# Side-chain replacements in a minibinder for a polymerase beta nucleotidyltransferase domain

The target is a polymerase beta nucleotidyltransferase domain-containing protein from Burkholderiales.

Target sequence: MRYGLSSQVIEQLRTVFSKYPTIEVVYLFGSRASGHFKDGSDIDLAVVASAMTESNFNSLWNEIDALPLVFKVDCIHFEKLENEALKKNILKNGVQFYPA

Starting binder sequence: MRERLRAFFDRHGYSDIEEEHMDRIVEKVRKVKSGEFDMDAVLDNVLDFLGLDPERDREEYQRVRSALKDLFLELTQ

Computed backbone of the complex, before any changes:
């Protein structure tokens, strides 16, 4: 169990990410990265992929949404974020989720 | 099905599940019924959501999983 998530949940998400070669790294951020989470807390993921198209990101999002996960997964495209404080926090405090 | 799932969770000590999460669980069970999702995959994802770890909580995981599977079989007939 890492970040309050089973290896099954982690591998389901990583398998989706592995289909997208433009992904450079995925950071886990938010409550699970800081250790201030509850059992049902959201999974907040920042996808660093400077070469990923909007179409590829939409496909990624749709694949994650199609997983049989009960957890809510918030997957954001890092390079499209306008909130500079959030970007800085992700880089400073985020935990590398993918690749393993 | 929602009422039965809530009663199951209450009986096994999981009484704090928010309505939003109940909605998600019901949706996944419906997709098992339609054949879209595998039952065992949904079972394990629900148990993960409840905070049960198959290594750390081996006996409790197996016990709750078995009981929940029986309920899923009834709900998806």

All structures and binding effects described here are computed, and none has been measured.

## Trial 1: phenylalanine in place of Arg24

Phenylalanine in place of Arg24, in the binder's second helix, is predicted to diminish binding. The arginine rests against target Lys72. The ring cannot be placed reliably, so its contacts offer no explanation. The starting sequence remains the working design.

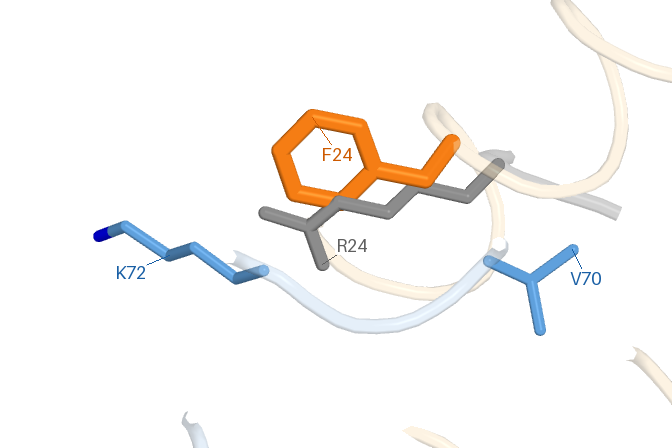
Phenylalanine in place of Arg24 near target Val70 and Lys72, with the old side chain gray, the new one orange and target residues blue. Each close-up shows one of several predicted models, with close polar atoms joined by dashes; the discussion ignores those that don't recur across predictions.

## Trial 2: leucine in place of Lys28

With leucine in place of Lys28, also in the second helix, the binder is predicted to bind better. Lysine only grazes the target, whereas leucine packs against its Pro68 and Val70, nonpolar loop residues that probably suit an uncharged partner. Binder Arg24 also leaves Lys72, meeting Val70 and hydrogen bonding to the Leu67 backbone. Leu28 joins the working design.

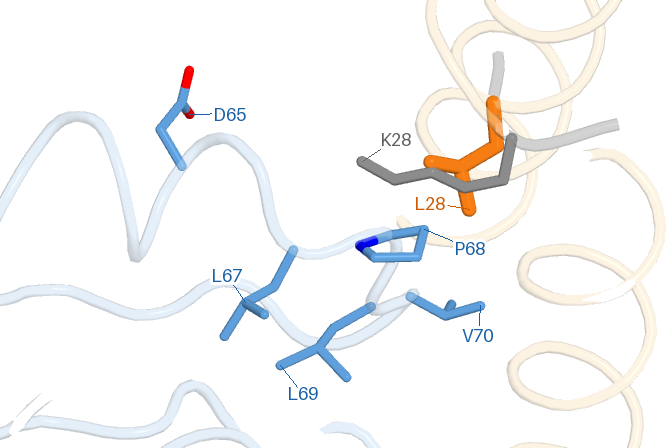
Leucine in place of Lys28, with target Pro68 and Val70.

## Trial 3: phenylalanine in place of Leu28

Phenylalanine in place of Leu28 leaves predicted binding about level. The ring adds target Leu69 to leucine's partners, but binder Asn45 loses its hydrogen bond to the Pro68 backbone, and Arg24 trades one backbone bond for another. The gains and losses may cancel, and leucine stays.

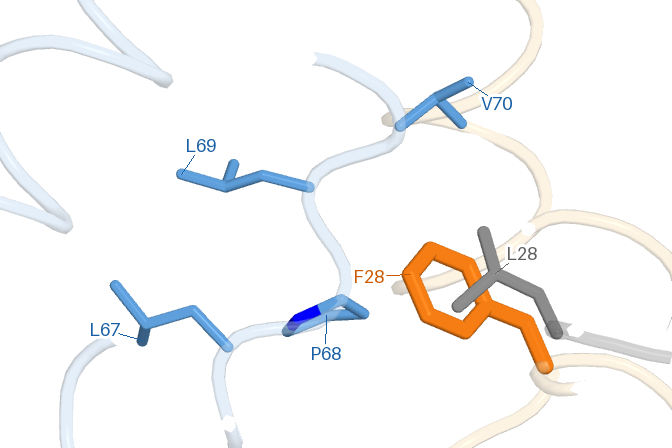
Phenylalanine in place of Leu28, with target Pro68, Leu69 and Val70.

## Trial 4: tyrosine in place of Phe37

Tyrosine in place of Phe37, in a binder loop, is predicted to boost binding. Both rings lie against target Ala66 and Pro68, but tyrosine also hydrogen bonds to the Ala66 backbone. Its hydroxyl likely supplies a polar anchor without sacrificing packing. Tyr37 is carried forward.

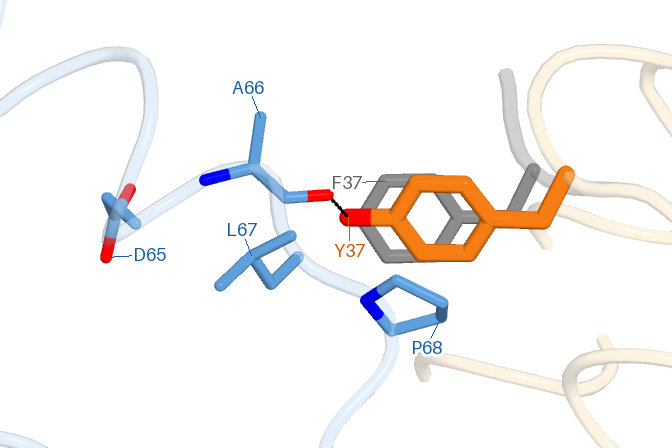
Tyrosine in place of Phe37, with target Ala66 and Pro68.

## Trial 5: histidine in place of Phe49

Histidine in place of Phe49, in the third helix, is predicted to diminish binding sharply. Either ring touches target Val70 and Phe71, although binder Leu28 now loses Val70. The smaller, more polar histidine is probably a poor match for this hydrophobic surface. Phe49 is retained.

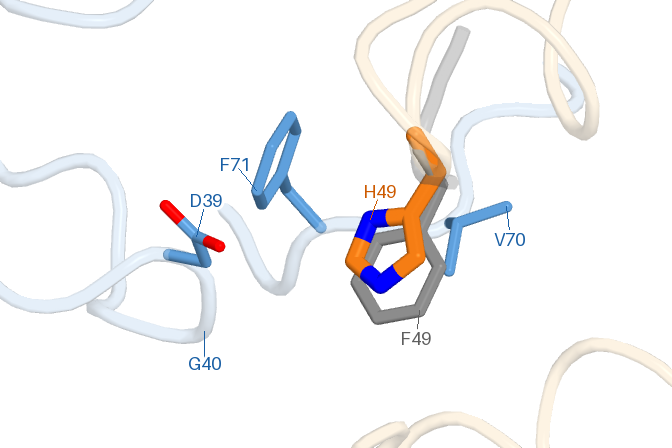
Histidine in place of Phe49, with target Val70 and Phe71.

## Trial 6: tyrosine in place of Val46

Predicted binding changes little with tyrosine in place of Val46, in the third helix. Tyrosine packs against target Val70, which valine scarcely reaches, but binder His21 and Ile25 lose their packing there. The ring seems to redistribute contacts to no net benefit, and Val46 stays.

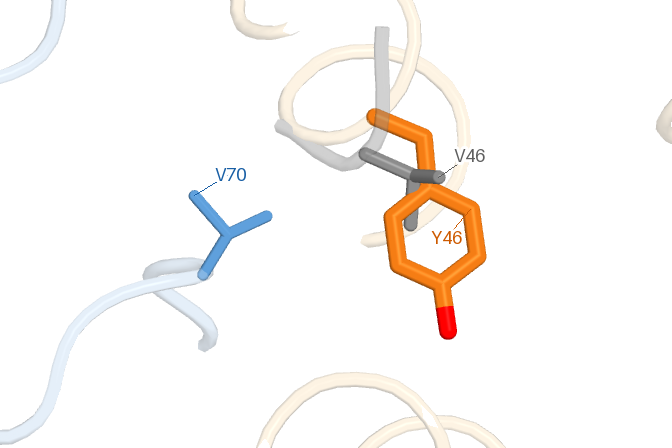
Tyrosine in place of Val46, with target Val70.

## Trial 7: valine in place of Asp44

The binder is predicted to bind worse with valine in place of Asp44, in the third helix. Valine rests on target Gln8, which aspartate only brushes, while binder Asn45 loses its hydrogen bond to that glutamine. Nonpolar contact may be a poor exchange here, even though binder Asp48 gains contacts. Asp44 is kept.

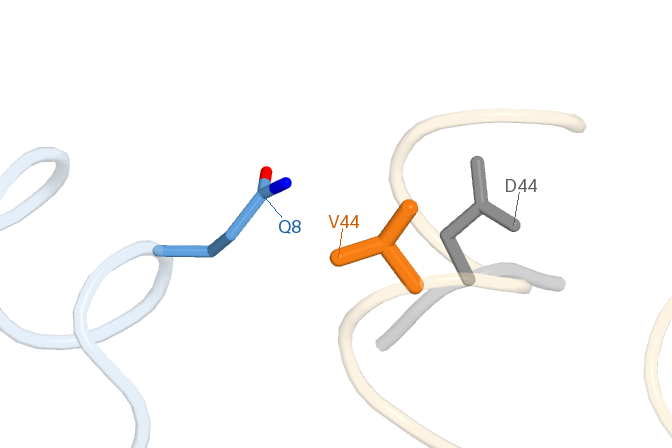
Valine in place of Asp44, with target Gln8.

## Trial 8: arginine in place of Asp48

Arginine in place of Asp48, in the third helix, is predicted to bind far worse. Aspartate hydrogen bonds to target Ser6, whereas arginine lies against Ser6 and Gln8 and bonds to the latter. Binder Asn45 loses its own bond to Gln8, and Tyr37 its packing on Ala66, suggesting that the long side chain unsettles the interface. The replacement is dropped.

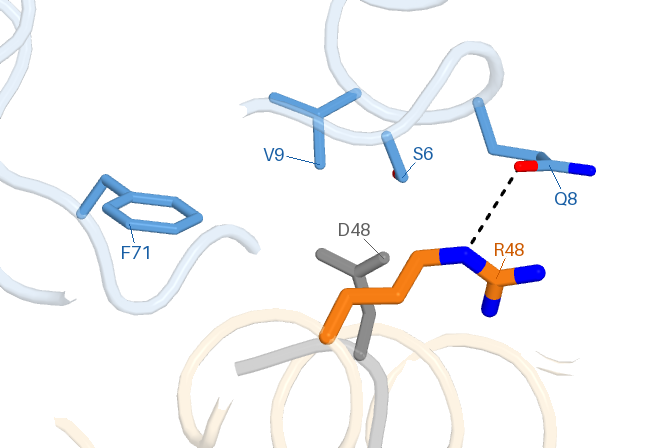
Arginine in place of Asp48, with target Ser6 and Gln8.

## Trial 9: valine in place of Leu28

A large loss of binding is predicted for valine in place of Leu28. Leucine's packing on target Pro68 and Val70 gives way to glancing contact with Pro68 and Leu69, and binder His21 loses target Gly40. Valine is hydrophobic but apparently too short, so leucine remains.

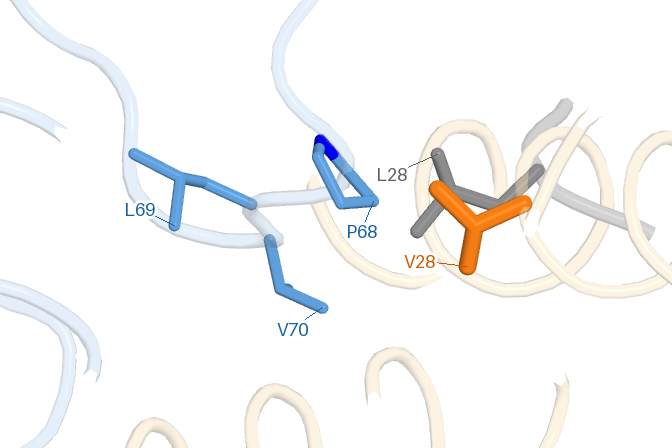
Valine in place of Leu28, with target Pro68, Leu69 and Val70.

## Trial 10: methionine in place of Arg24

Methionine in place of Arg24 is predicted to diminish binding greatly. It preserves the packing on target Val70 but cannot reproduce arginine's hydrogen bonds to the backbone of Leu67 and Leu69. Those bonds probably account for much of arginine's value. Arg24 is retained.

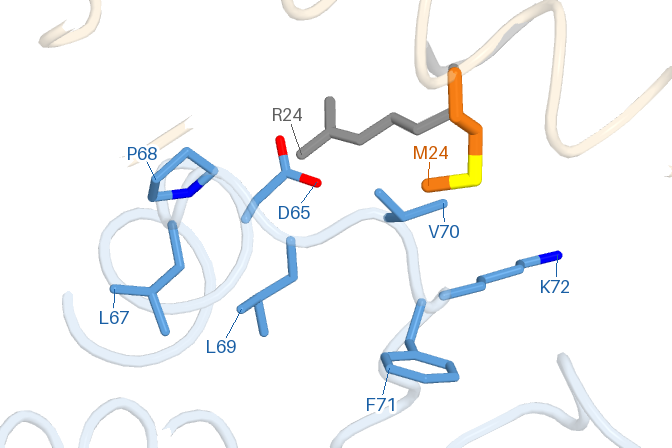
Methionine in place of Arg24, with target Leu67, Leu69 and Val70.

## Trial 11: proline in place of Leu28

With proline in place of Leu28, the binder is predicted to bind much worse. No dependable position emerges to compare with leucine's on target Pro68 and Val70. Proline lacks the backbone NH that a helix needs and may distort this one. The working design is unchanged.

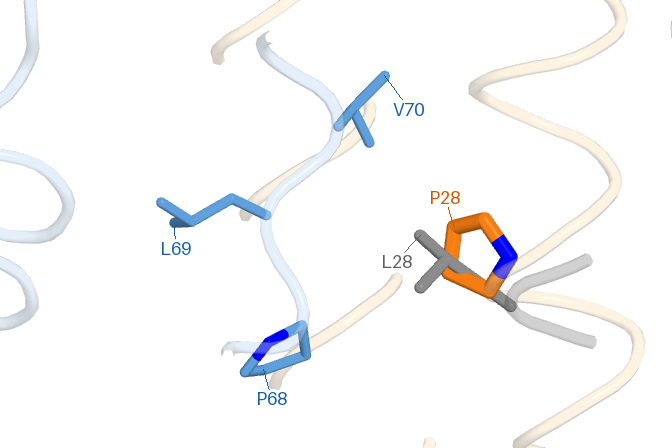
Proline in place of Leu28, with target Pro68, Leu69 and Val70.

## Trial 12: histidine in place of Arg24

Histidine in place of Arg24 is predicted to bind worse. It hydrogen bonds to the backbone of target Val70 but gives up arginine's packing there and its bonds to Leu67 and Leu69. A short polar ring seems only a partial substitute for a long hydrogen-bond donor, and arginine stays.

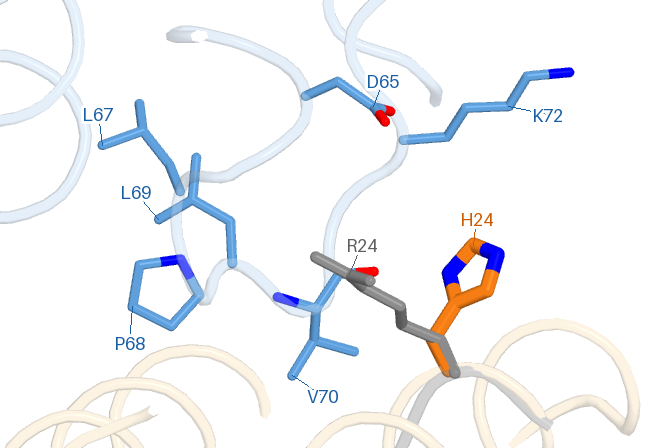
Histidine in place of Arg24, with target Leu67, Leu69 and Val70.

## Trial 13: asparagine in place of Asp48

Asparagine in place of Asp48 is predicted to boost binding. It keeps the hydrogen bond to target Ser6, bonds to Gln8 as binder Asn45 lets go of it, and packs against Ser6 and Val9. Elsewhere, binder Asp53 meets target Met1, and binder Glu20 is no longer close to the like-charged target Asp42. Arginine also reached Gln8, so the advantage may lie in a compact, neutral amide that both donates and accepts hydrogen bonds. Asn48 enters the working design.

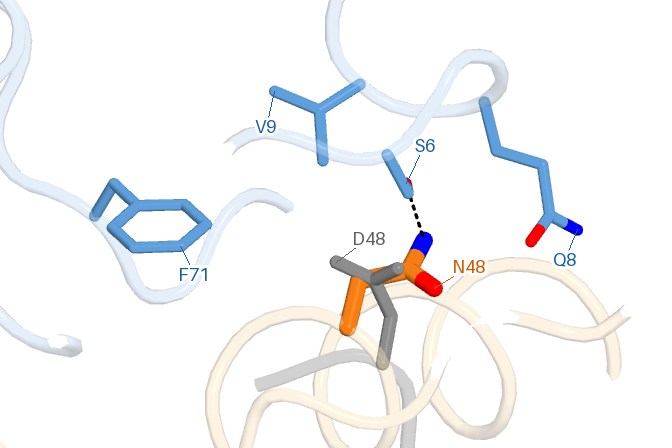
Asparagine in place of Asp48, with target Ser6, Gln8 and Val9.

## Trial 14: arginine in place of Glu27

Arginine in place of Glu27, in the second helix, is predicted to diminish binding. Neither side chain touches the target consistently, so contacts do not explain the result. Glu27 is kept.

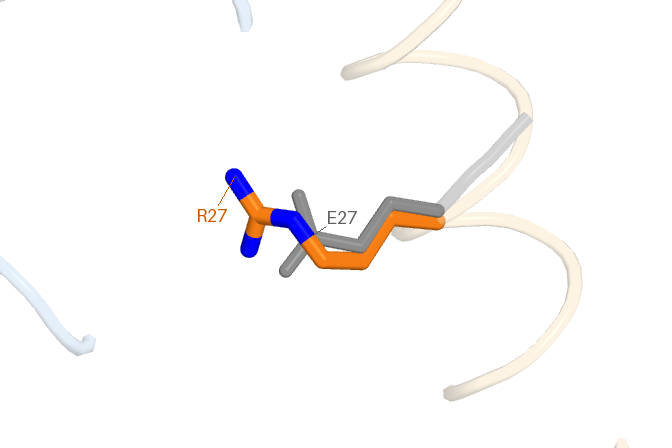
Arginine in place of Glu27, with no target residue near enough to draw.

## Trial 15: isoleucine in place of Leu28

With isoleucine in place of Leu28, the binder is predicted to bind about as well. Isoleucine holds target Val70 but not Pro68, and nearby contacts rearrange, with binder Asn45 taking over the Gln8 bond from Asn48. Since valine reached Val70 poorly, that contact may be the more important one. Leucine remains.

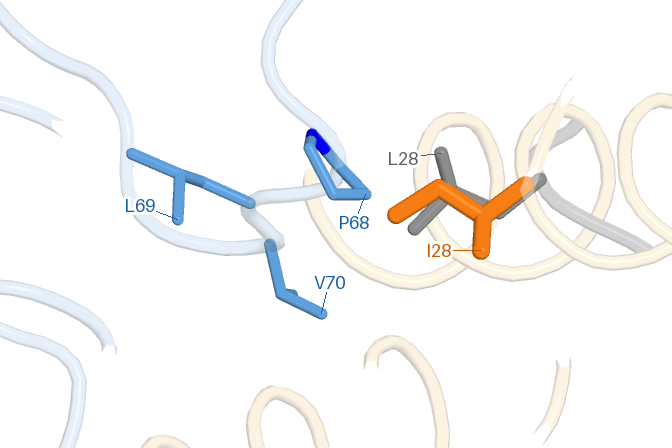
Isoleucine in place of Leu28, with target Pro68 and Val70.

## Trial 16: isoleucine in place of Val42

Predicted binding declines with isoleucine in place of Val42, in the third helix. Isoleucine packs against target Pro68, which valine hardly meets, but binder Asn45 loses target Leu69. The added bulk may crowd its neighbors, and Val42 is retained.

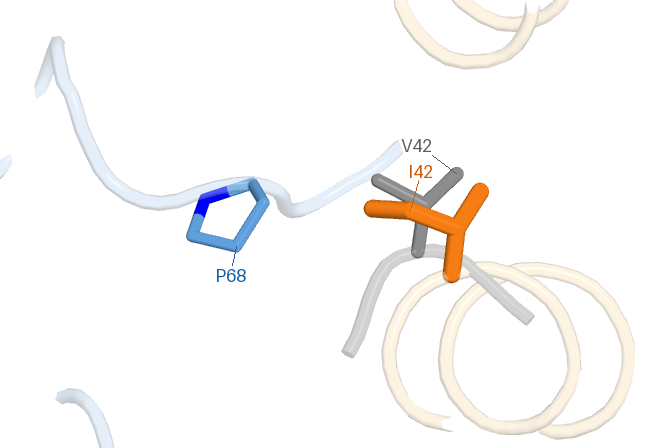
Isoleucine in place of Val42, with target Pro68.

## Trial 17: aspartate in place of Glu19

Aspartate in place of Glu19, in the second helix, makes no clear difference to predicted binding. The charge is conserved, and neither residue has lasting contact with the target. Glu19 stays.

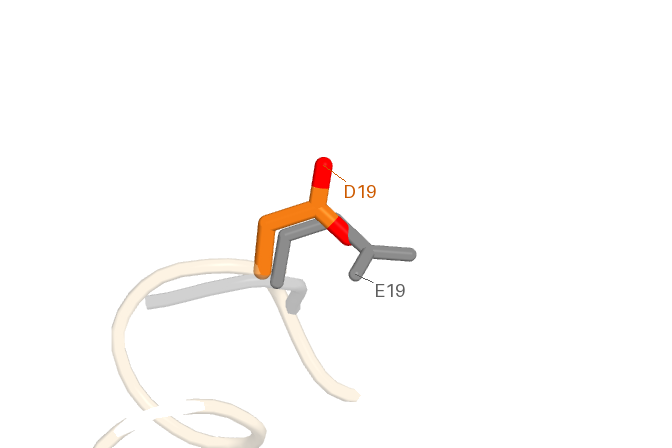
Aspartate in place of Glu19, with no target residue near enough to draw.

## The final design

The best design overall comes from trial 13 and carries leucine in place of Lys28, tyrosine in place of Phe37 and asparagine in place of Asp48. It is predicted to bind far better than the starting design, and its interface is modelled with confidence.

Final binder sequence: MRERLRAFFDRHGYSDIEEEHMDRIVELVRKVKSGEYDMDAVLDNVLNFLGLDPERDREEYQRVRSALKDLFLELTQ

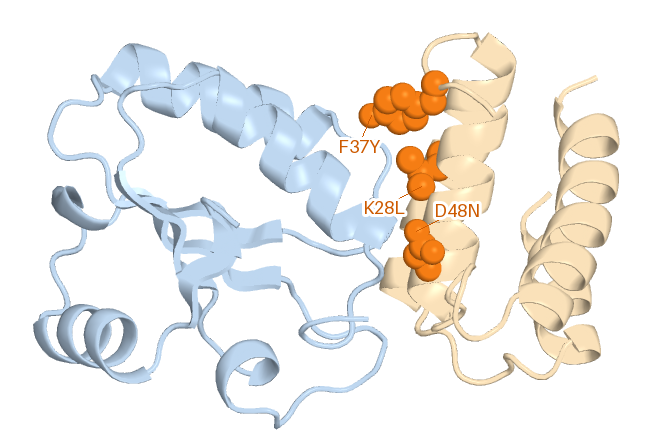
The final complex, with the target pale blue, the binder pale orange and the side chains that differ from the start as orange spheres.

## What the target wants from a binder

The predictions favor hydrophobic cover over the target loop from Pro68 to Phe71, centered on Val70. Binder Ile25, Leu28 and Phe49 provide it. Position 28 needs a nonpolar side chain with enough reach: leucine, isoleucine and phenylalanine fare similarly. Position 49 prefers phenylalanine to histidine.

They also favor hydrogen bonds to the target backbone along this stretch, from binder Arg24 to Leu67 and Leu69, Tyr37 to Ala66 and Asn45 to Pro68. At the target's Ser6, Gln8 and Val9, a small neutral amide at binder position 48 does best among the residues tried. Binder His21 on Gly40, Tyr61 on Gln8, and Asp53 and Arg56 on Met1 complete the interface, though none is varied here.

The predictions argue against replacing binder Arg24, and against valine, proline or lysine at 28, arginine at 27 or 48, isoleucine at 42 and valine at 44. An added contact is not enough in itself, since several replacements gain one while their neighbors lose theirs.